Client: My target is a bacterial colicin E3-like ribonuclease domain-containing protein. The site is mostly loops, crowded with lysines and arginines, with some acidic and nonpolar side chains between them. How does an antibody Fv compete with water for such a surface?

Target: MPDGGGEDRKENPNKSESPTWKDKKMKNEGNGVKSTGKGKKKRFYDWDYTHNDIEVYDRNRRHLGSMNPTTGKMYKGPVKGRVLPK

Starting Fv: VH: EVQLVQSGAEVKKPGESLKISCKGSGYSFDGILMGWVRQMPGKGLEWMGDIFLEKLDTTYSEKFKVQVTISADKSISTAYLQWSSLKASDTAMYYCARWVDIELNGKSIYEAYWGQGTLVTVSS VL: DIVMTQTPLSLSVTPGQPASISCRSSQSLLDDSGDTDLHWYLQKPGQSPQLLIYKASNRFSGVPDRFSGSGSGTDFTLKISRVEAEDVGVYYCSQDYDDSDTFGQGTKVEIK

Co-folded model of the target and the binder:
């Protein structure tokens, strides 16, 4: 990777070791999807096995970006048109 | 430190348009809702609506839905409140506010920050 | 919209005495993550509102411990154990349970 972002991504834990993915506030939604919050503040989460990070979606299942699986901070922006299937 | 800086006081006549602004600054903008609250002279607080800056989705109070437009320019972290035709009854203090509600990694974060207010006076 | 009803609407308190403000919601504010979506603000004279208590009972950073919040479901209370001159202003409860936020009418607290 040509920058520090790639180095951080390579050191990500797998799903079973992610403190963010295992956070007790996350509720199971089925099909491997988790959620937090409600209404306009609801977020959906899906594990990205390619990058070992967490894809984050808004209440309308539109992509918001990617989240660091250790810190819980967003570090990549949204991919246009990407949605989380129901 | 989170700061919300609003545009200055306005004196307008009925029928005129107006757009006021609220510029946010601080350390992080993860999932931020920015909203507008009206306070008529001597009265309480009324939530008017808010905007989700990342996607520009708006939610309006039914009372204000057809009276104002909420918009934003996320590249400069600024939300707007706009009237196409002011009425004398729009005379009030208008606050912007920012809400953060994040509970992950064993942390419970709920924060609310308010701008200094913009006094709008509409009179003949 | 969820209606938030505060009582009393006005309080005169002798300095050093306790004060109690009630807020009732027209429906439960307990969300499905177990949080109660009820918050308290103080607006001091000439100032913007400031957060005091969030999620019914949690003091916001920098808020003195003489302020406490309690309640669940639809009935909530803000208590000030010993009112000080700097506590004067209007107290509002608010809810963000659904997409349409609402405030109570406000309770004006004065020193007599």
């Amino acid at each position: 990777m040509p920058d520090g972002g790639g180095e951080d991504r390579k050191e990500n834990p797998n799903k079973s070791e992610s403190p963010t993915w295992k956070d007790k506030k996350m509720k199971n939604e089925g099909n491997g999807v988790k959620s937090t919050g409600k209404g306009k503040k609801k977020r959906f989460y899906d594990w990205d096995y390619t990058h070992n990070d967490i894809e984050v979606y808004d209440r309308n299942r539109r992509h918001l970006g990617s989240m660091n699986p250790t810190t819980g901070k967003m570090y990549k922006g949204p991919v246009k048109g990407r949605v989380l299937p129901k | 430190e989170v700061q919300l800086v609003q545009s200055g006081a306005e004196v307008k006549k009925p029928g005129e348009s107006l757009k006021i602004s609220c510029k946010g600054s601080g350390y992080s903008f993860d999932g931020i809702l920015m909203g507008w609250v009206r306070q008529m002279p001597g009265k309480g607080l009324e939530w008017m609506g808010d905007i989700f800056l990342e996607k520009l989705d708006t939610t309006y109070s039914e009372k204000f839905k057809v009276q104002v437009t909420i918009s934003a320019d996320k590249s400069i972290s600024t939300a707007y409140l706009q009237w196409s035709s002011l009425k004398a009854s729009d005379t009030a203090m208008y606050y912007c506010a920012r809400w953060v509600d994040i509970e992950l990694n064993g942390k419970s974060i709920y924060e609310a920050y308010w701008g200094q207010g913009t006094l709008v006076t509409v009179s003949s | 919209d969820i209606v938030m009803t505060q009582t009393p609407l006005s309080l005169s308190v002798t300095p050093g005495q306790p004060a109690s403000i009630s807020c009732r919601s027209s429906q439960s504010l307990l969300d499905d993550s177990g949080d109660t979506d009820l918050h308290w603000y103080l607006q001091k004279p000439g100032q913007s509102p400031q957060l005091l208590i969030y999620k019914a009972s949690n003091r916001f950073s920098g808020v003195p411990d003489r302020f406490s919040g309690s309640g669940s479901g639809t009935d909530f209370t803000l208590k000030i154990s010993r009112v000080e001159a700097e506590d004067v202003g209007v107290y509002y409860c608010s809810q963000d349970y659904d997409d349409s936020d609402t405030f109570g009418q406000g309770t004006k607290v004065e020193i007599k």

Consultant: Any charge it buries needs compensation for the water displaced. The structures and binding effects here are computed estimates, still needing experimental confirmation. Numbering runs sequentially along each chain, not by an antibody scheme, and the starting Fv is the current lead.

Client: True or false: light-chain leucine in place of Tyr97 and arginine in place of Asp101 would cost some binding.

Consultant: True, predicted binding drops. In the current lead, the tyrosine rests against target Lys38 and the aspartate pairs with target Lys40. The variant has no reliable pose, but arginine beside lysine plausibly brings repulsion.

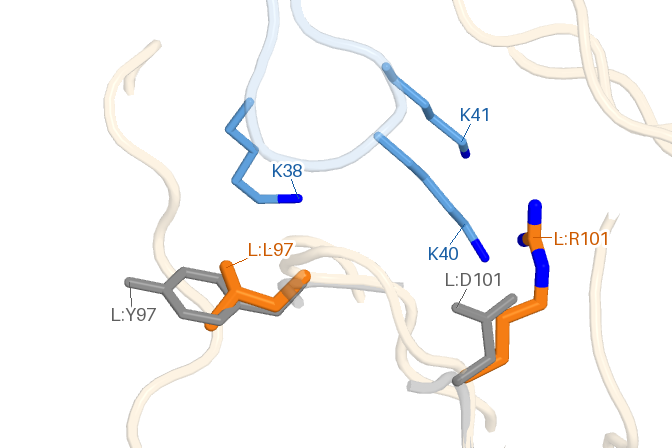
Light-chain Leu97 and Arg101 are overlaid on the earlier pose near target Lys38 and Lys40, with old side chains gray, new ones orange and target residues blue. In every panel, a dashed line is a polar contact in that particular model; some don't hold up in repeat predictions, and the text doesn't count them.

Client: Is a variant predicted to bind less well with heavy-chain proline in place of both Asp57 and Asn105, heavy-chain isoleucine in place of Leu104, and light-chain serine in place of Asp98?

Consultant: Yes, less well in the prediction, and its placement is uncertain. Proline can reproduce neither Asp57's salt bridge to target Arg62 nor Asn105's side-chain hydrogen bonds to target Thr20 and Thr71, which may contribute.

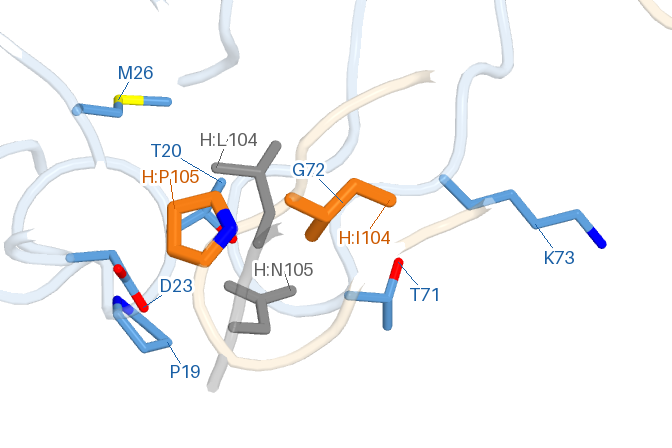
Heavy-chain Pro105 and Ile104 appear with target Thr20, Asp23, Met26 and Thr71.

Client: Which way does binding move with heavy-chain asparagine in place of Ser28, glycine in place of Lys55 and isoleucine in place of Asn105, plus light-chain serine in place of Asp101?

Consultant: It is predicted to stay about level, so the current lead stands. Isoleucine trades hydrogen bonds for packing on target Thr20, Asp23 and Met26. Glycine gives up packing on target Leu64, and serine loses the bridge to target Lys40. Gains and losses may cancel.

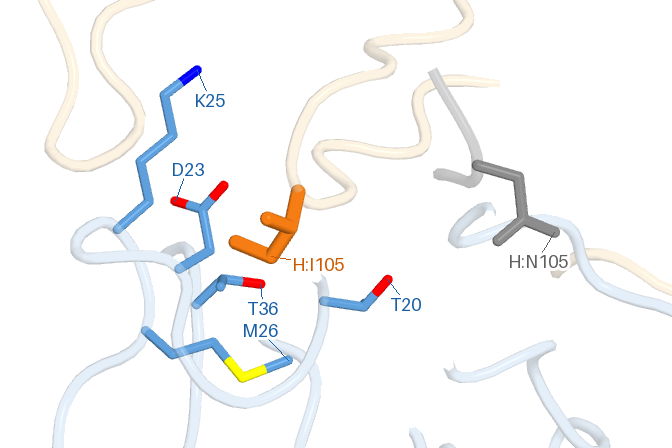
Heavy-chain Ile105 appears with target Thr20, Asp23 and Met26, the old binder overlaid on the new pose.

Client: Would heavy-chain leucine in place of both Gly31 and Glu103 tighten or loosen the grip?

Consultant: Tighten it greatly, by prediction, and this becomes the current lead. Both old residues only graze the target. Now Leu31, in CDR-H1, lies against target Arg43, Leu64 and Met74, while Leu103, in CDR-H3, meets target Asp23, Lys25 and Met26. Burying nonpolar surface, including the carbon stems of charged residues, probably helps, though neither change is tested alone.

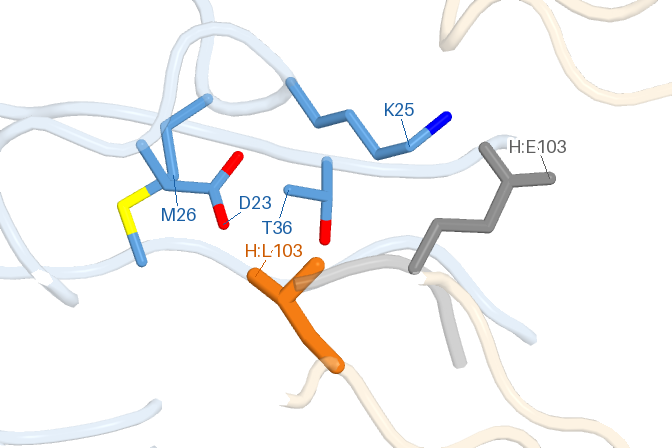
Heavy-chain leucine in place of Glu103 is shown with target Asp23, Lys25 and Met26.

Client: What happens to affinity with heavy-chain aspartate in place of Leu31, isoleucine in place of Phe52, asparagine in place of Asp101 and tyrosine in place of Leu104?

Consultant: Computed affinity falls sharply. Positions 31 and 52 both let go of target Leu64, and asparagine cannot keep the salt bridge to target Lys41. Tyrosine's packing on target Thr71 apparently cannot compensate.

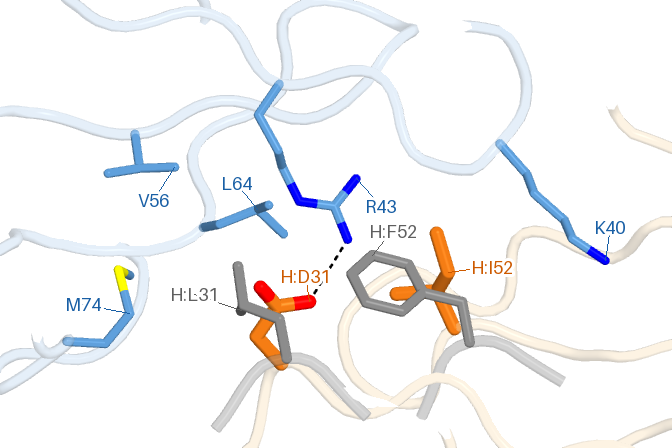
Heavy-chain Asp31 and Ile52 appear with target Lys40, Arg43, Leu64 and Met74.

Client: True or false: heavy-chain valine in place of Phe52 and phenylalanine in place of Lys55 would cost some binding.

Consultant: True, modelled binding declines. In CDR-H2, valine no longer reaches target Leu64. The new phenylalanine packs against target Asp58, Arg62 and Leu64, but lacks lysine's hydrogen bond to the target His63 backbone.

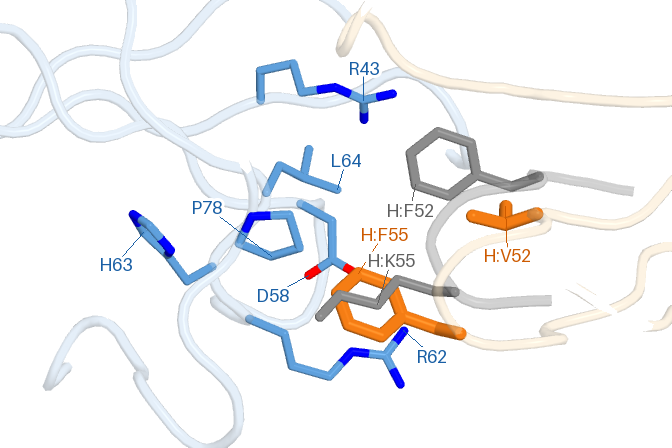
Heavy-chain Phe55 and Val52 appear with target Asp58, Arg62, His63 and Leu64.

Client: Is a variant expected to bind less well with heavy-chain glutamate in place of Asp50 and asparagine in place of Asp101?

Consultant: Yes, far less well by prediction, with no dependable pose. These aspartates pair with target Lys40 and Lys41, respectively. One change lengthens an acid and the other neutralizes one, so reach, charge or both may matter.

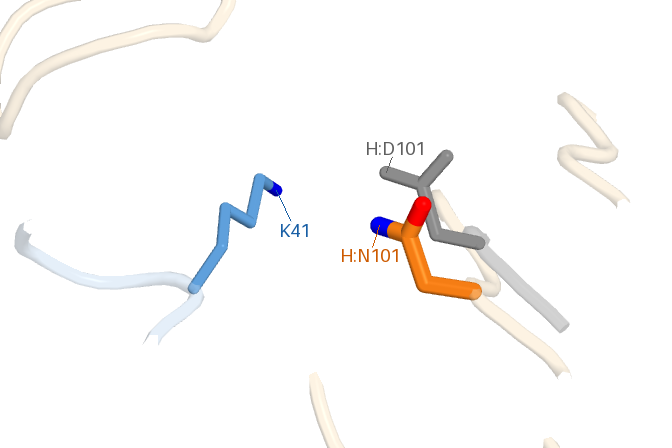
Heavy-chain asparagine in place of Asp101 is shown with target Lys41.

Client: In which direction do heavy-chain tyrosine in place of Phe29 and isoleucine in place of both Leu31 and Leu33, plus light-chain aspartate in place of Gly34, push binding?

Consultant: Downward, as computed. Heavy-chain positions 29 and 31 keep their partners, and the aspartate hardly reaches the target. Heavy-chain Ile33 loses leucine's packing on target Lys40 and Lys41, perhaps because it branches closer to the backbone.

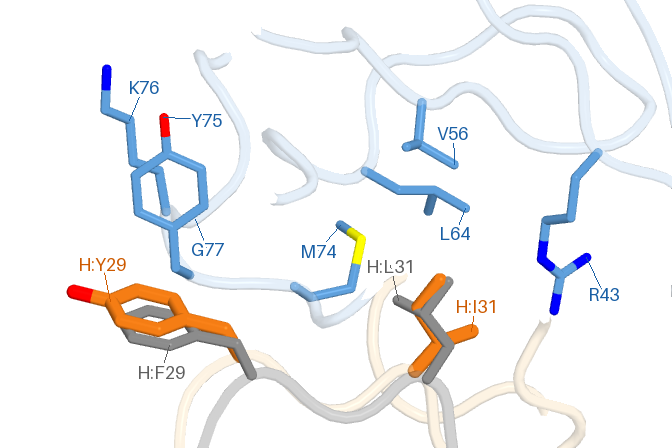
Heavy-chain Tyr29 and Ile31 appear with target Arg43, Leu64, Met74 and Tyr75.

Client: Would heavy-chain isoleucine in place of Phe29 and alanine in place of Asp50, with light-chain tryptophan in place of Ser33 and leucine in place of Asp96, tighten or loosen the grip?

Consultant: The predicted grip loosens greatly, and no trustworthy pose emerges. Likely costs include removing acids that pair with target Lys40 and Lys41, and the ring lying along target Met74 through Gly77.

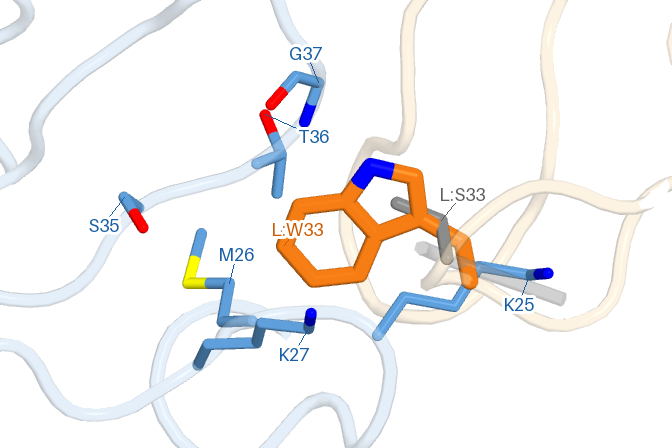
Light-chain Trp33 is overlaid on the earlier pose near target Lys25, Met26 and Lys27.

Client: What do heavy-chain isoleucine in place of Phe29, tyrosine in place of Leu33 and lysine in place of Leu103 do to affinity?

Consultant: They lower predicted affinity steeply. The new contacts are unresolved, but lysine would put a positive charge where leucine nestles against target Lys25 and Met26. Either CDR-H1 change could also hurt.

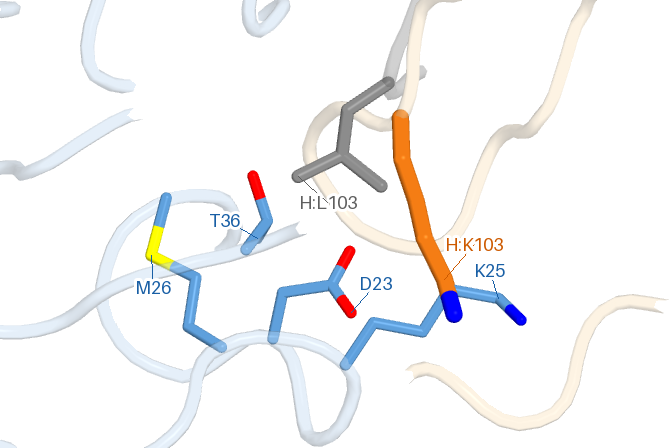
Heavy-chain Lys103 is overlaid on the earlier pose near target Asp23, Lys25 and Met26.

Client: True or false: heavy-chain lysine in place of Leu103 and glycine in place of Asn105 would cost some binding.

Consultant: True, a large loss is predicted, again without a settled pose. Asn105 only brushes the target in the current lead, so suspicion falls on lysine, although glycine could also make the loop floppier.

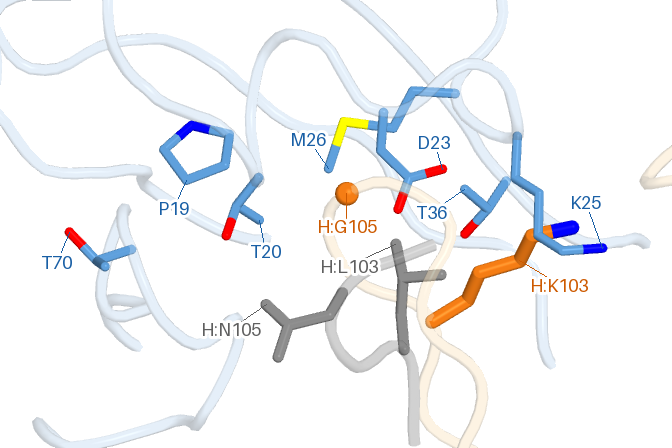
Heavy-chain Lys103 and Gly105 are overlaid on the earlier pose near target Thr20, Asp23 and Met26.

Client: Is a variant predicted to bind less well with heavy-chain tyrosine in place of Phe52 and phenylalanine in place of Tyr110, plus light-chain isoleucine in place of Asp101?

Consultant: Yes, less well as modelled. The ring at 52 shifts from target Leu64 to Lys40, and isoleucine forfeits a salt bridge to that lysine. Position 110 stays peripheral.

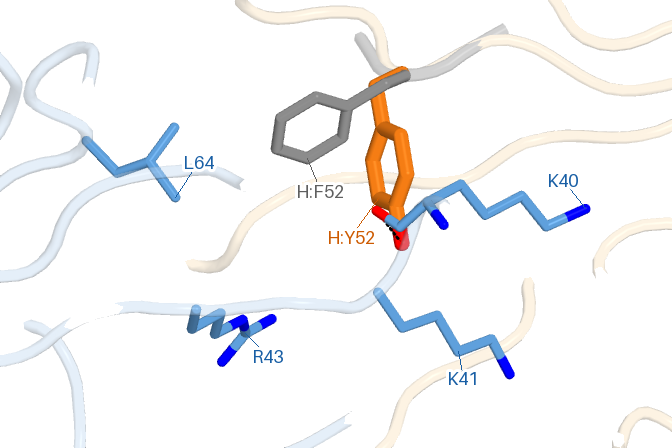
Heavy-chain tyrosine in place of Phe52 is shown with target Lys40 and Leu64.

Client: Which way does binding move with heavy-chain aspartate in place of Ser108, plus light-chain glutamine in place of Asp32 and tryptophan in place of Tyr97?

Consultant: Upward in the prediction, making this the current lead. Tryptophan keeps the packing on target Lys38 and adds a backbone hydrogen bond. Glutamine exchanges a salt bridge to target Lys27 for a backbone hydrogen bond. The aspartate scarcely touches target Lys25, though their charges may attract. These contacts don't reveal which change helps.

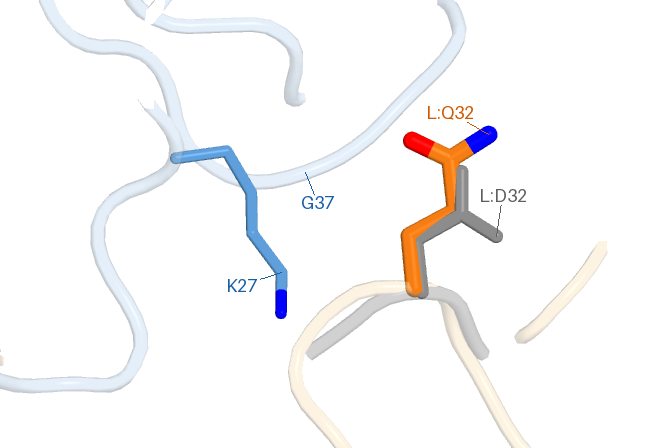
Light-chain glutamine in place of Asp32 is shown with target Lys27 and Gly37.

Client: Would heavy-chain valine in place of Leu31, threonine in place of Gly106 and leucine in place of both Asn105 and Asp108 tighten or loosen the grip?

Consultant: Loosen it greatly, by prediction. The shorter valine keeps target Leu64 but loses target Arg43 and Met74. Leucine at 108 packs against target Lys25 but offers no countercharge. Both may contribute.

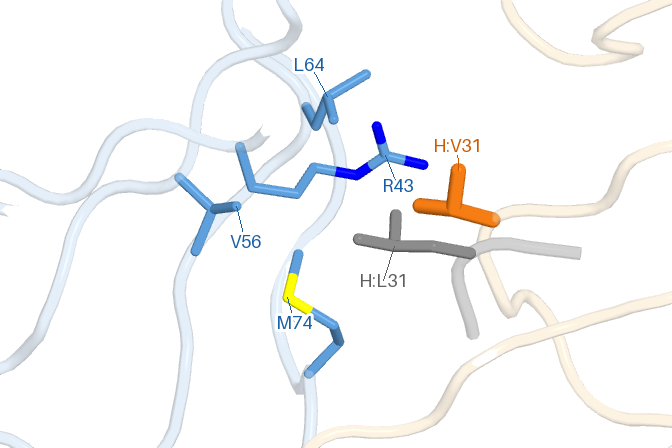
Heavy-chain valine in place of Leu31 is shown with target Arg43, Leu64 and Met74.

Client: What happens to affinity with heavy-chain asparagine in place of Leu104, plus light-chain tryptophan in place of Gln32 and glutamate in place of Asp101?

Consultant: Expected affinity drops sharply. Leu104 leans on target Thr71 in the current lead, and a polar replacement may suit that spot poorly. Without a credible pose, the cause stays open.

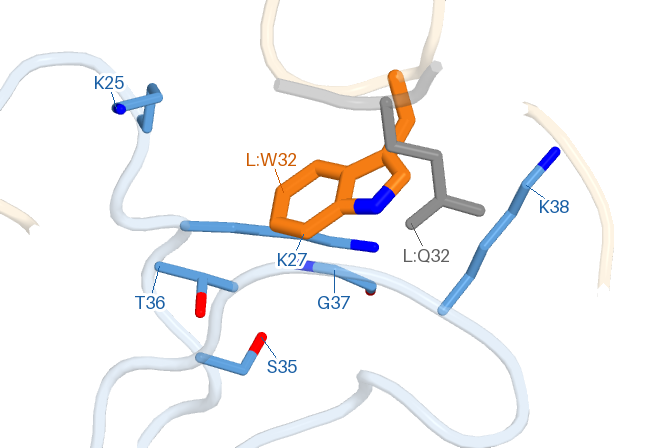
Light-chain tryptophan in place of Gln32 is shown with target Lys25, Lys27 and Lys38.

Client: True or false: heavy-chain phenylalanine in place of Leu31, tyrosine in place of Thr59 and serine in place of Asn105, plus light-chain glutamine in place of Ser33, would cost some binding.

Consultant: True, and the predicted loss is large. Yet phenylalanine keeps leucine's partners and adds target Val56, tyrosine still meets target Lys40, and glutamine reaches target Lys27 and Thr36. The contacts don't explain this result.

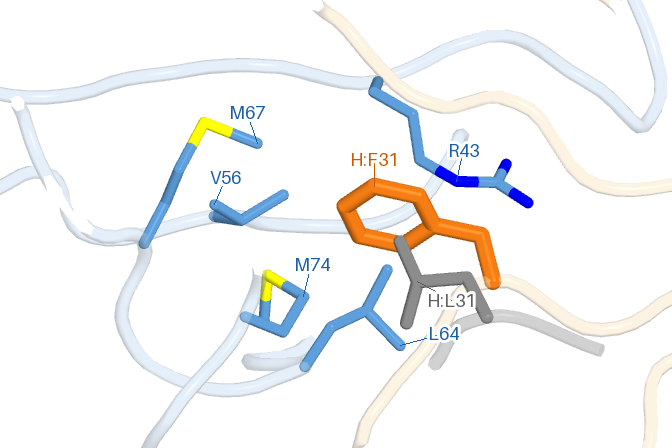
Heavy-chain phenylalanine in place of Leu31 is shown with target Arg43, Val56, Leu64 and Met74.

Client: Is a variant expected to bind less well with heavy-chain valine in place of Glu54, plus light-chain glutamate in place of Asp31, aspartate in place of Gln32 and tyrosine in place of Trp97?

Consultant: No, it is predicted to bind better and becomes the current lead. Valine keeps target Pro78 and adds target Leu64, plausibly suiting those nonpolar neighbors better than an acid. Light-chain Glu31 grazes target Gly37, the restored Asp32 has no steady partner, and the restored Tyr97 holds target Lys38 as tryptophan does. No change can take sole credit.

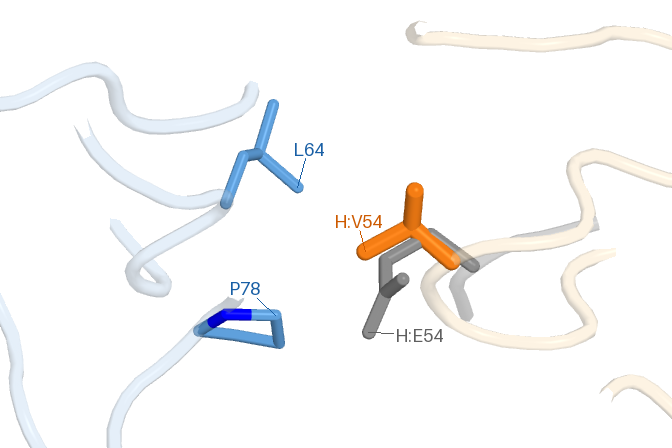
Heavy-chain valine in place of Glu54 is shown with target Leu64 and Pro78.

Client: Which design is best overall?

Consultant: That one, predicted to bind far better than the start. It carries forward heavy-chain Leu31, Val54, Leu103 and Asp108, and light-chain Glu31.

Its sequence: VH: EVQLVQSGAEVKKPGESLKISCKGSGYSFDLILMGWVRQMPGKGLEWMGDIFLVKLDTTYSEKFKVQVTISADKSISTAYLQWSSLKASDTAMYYCARWVDILLNGKDIYEAYWGQGTLVTVSS VL: DIVMTQTPLSLSVTPGQPASISCRSSQSLLEDSGDTDLHWYLQKPGQSPQLLIYKASNRFSGVPDRFSGSGSGTDFTLKISRVEAEDVGVYYCSQDYDDSDTFGQGTKVEIK

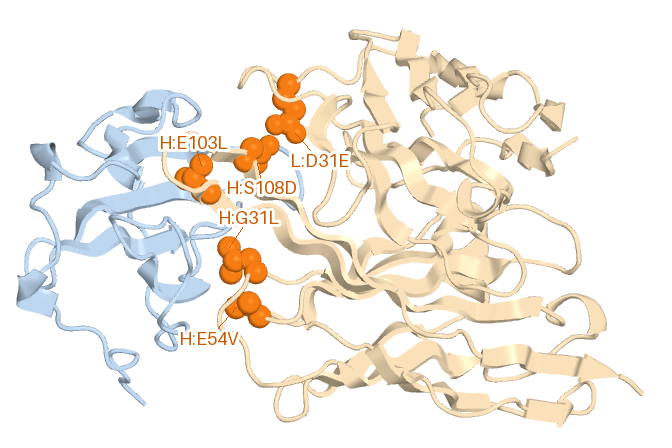
The whole complex shows the target pale blue and the binder pale orange, with side chains that differ from the start as orange spheres.

Client: So what does this target want from a binder?

Consultant: The predictions favor fitted nonpolar side chains alongside well-placed acids. Heavy-chain Phe29, Leu31, Phe52 and Val54 cover the patch around target Leu64, Met74 and Pro78. Heavy-chain Leu103 covers target Met26, Tyr45 and Met67, and light-chain position 97 suits an aromatic ring against target Lys38.

Among the acids, heavy-chain Asp50 pairs with target Lys40, light-chain Asp96 with target Lys41, and both heavy-chain Asp108 and light-chain Asp35 with target Lys25. Heavy-chain Asp57 and light-chain Asp99 meet target Arg62 and Arg59, respectively.

Because the changes come in groups, advice on single positions is inference. Still, the predictions favor keeping leucine at heavy-chain 31 and phenylalanine at 52, even over similar residues, preserving heavy-chain Asp50 and Asp101, and avoiding positive charge at heavy-chain 103 or light-chain 101.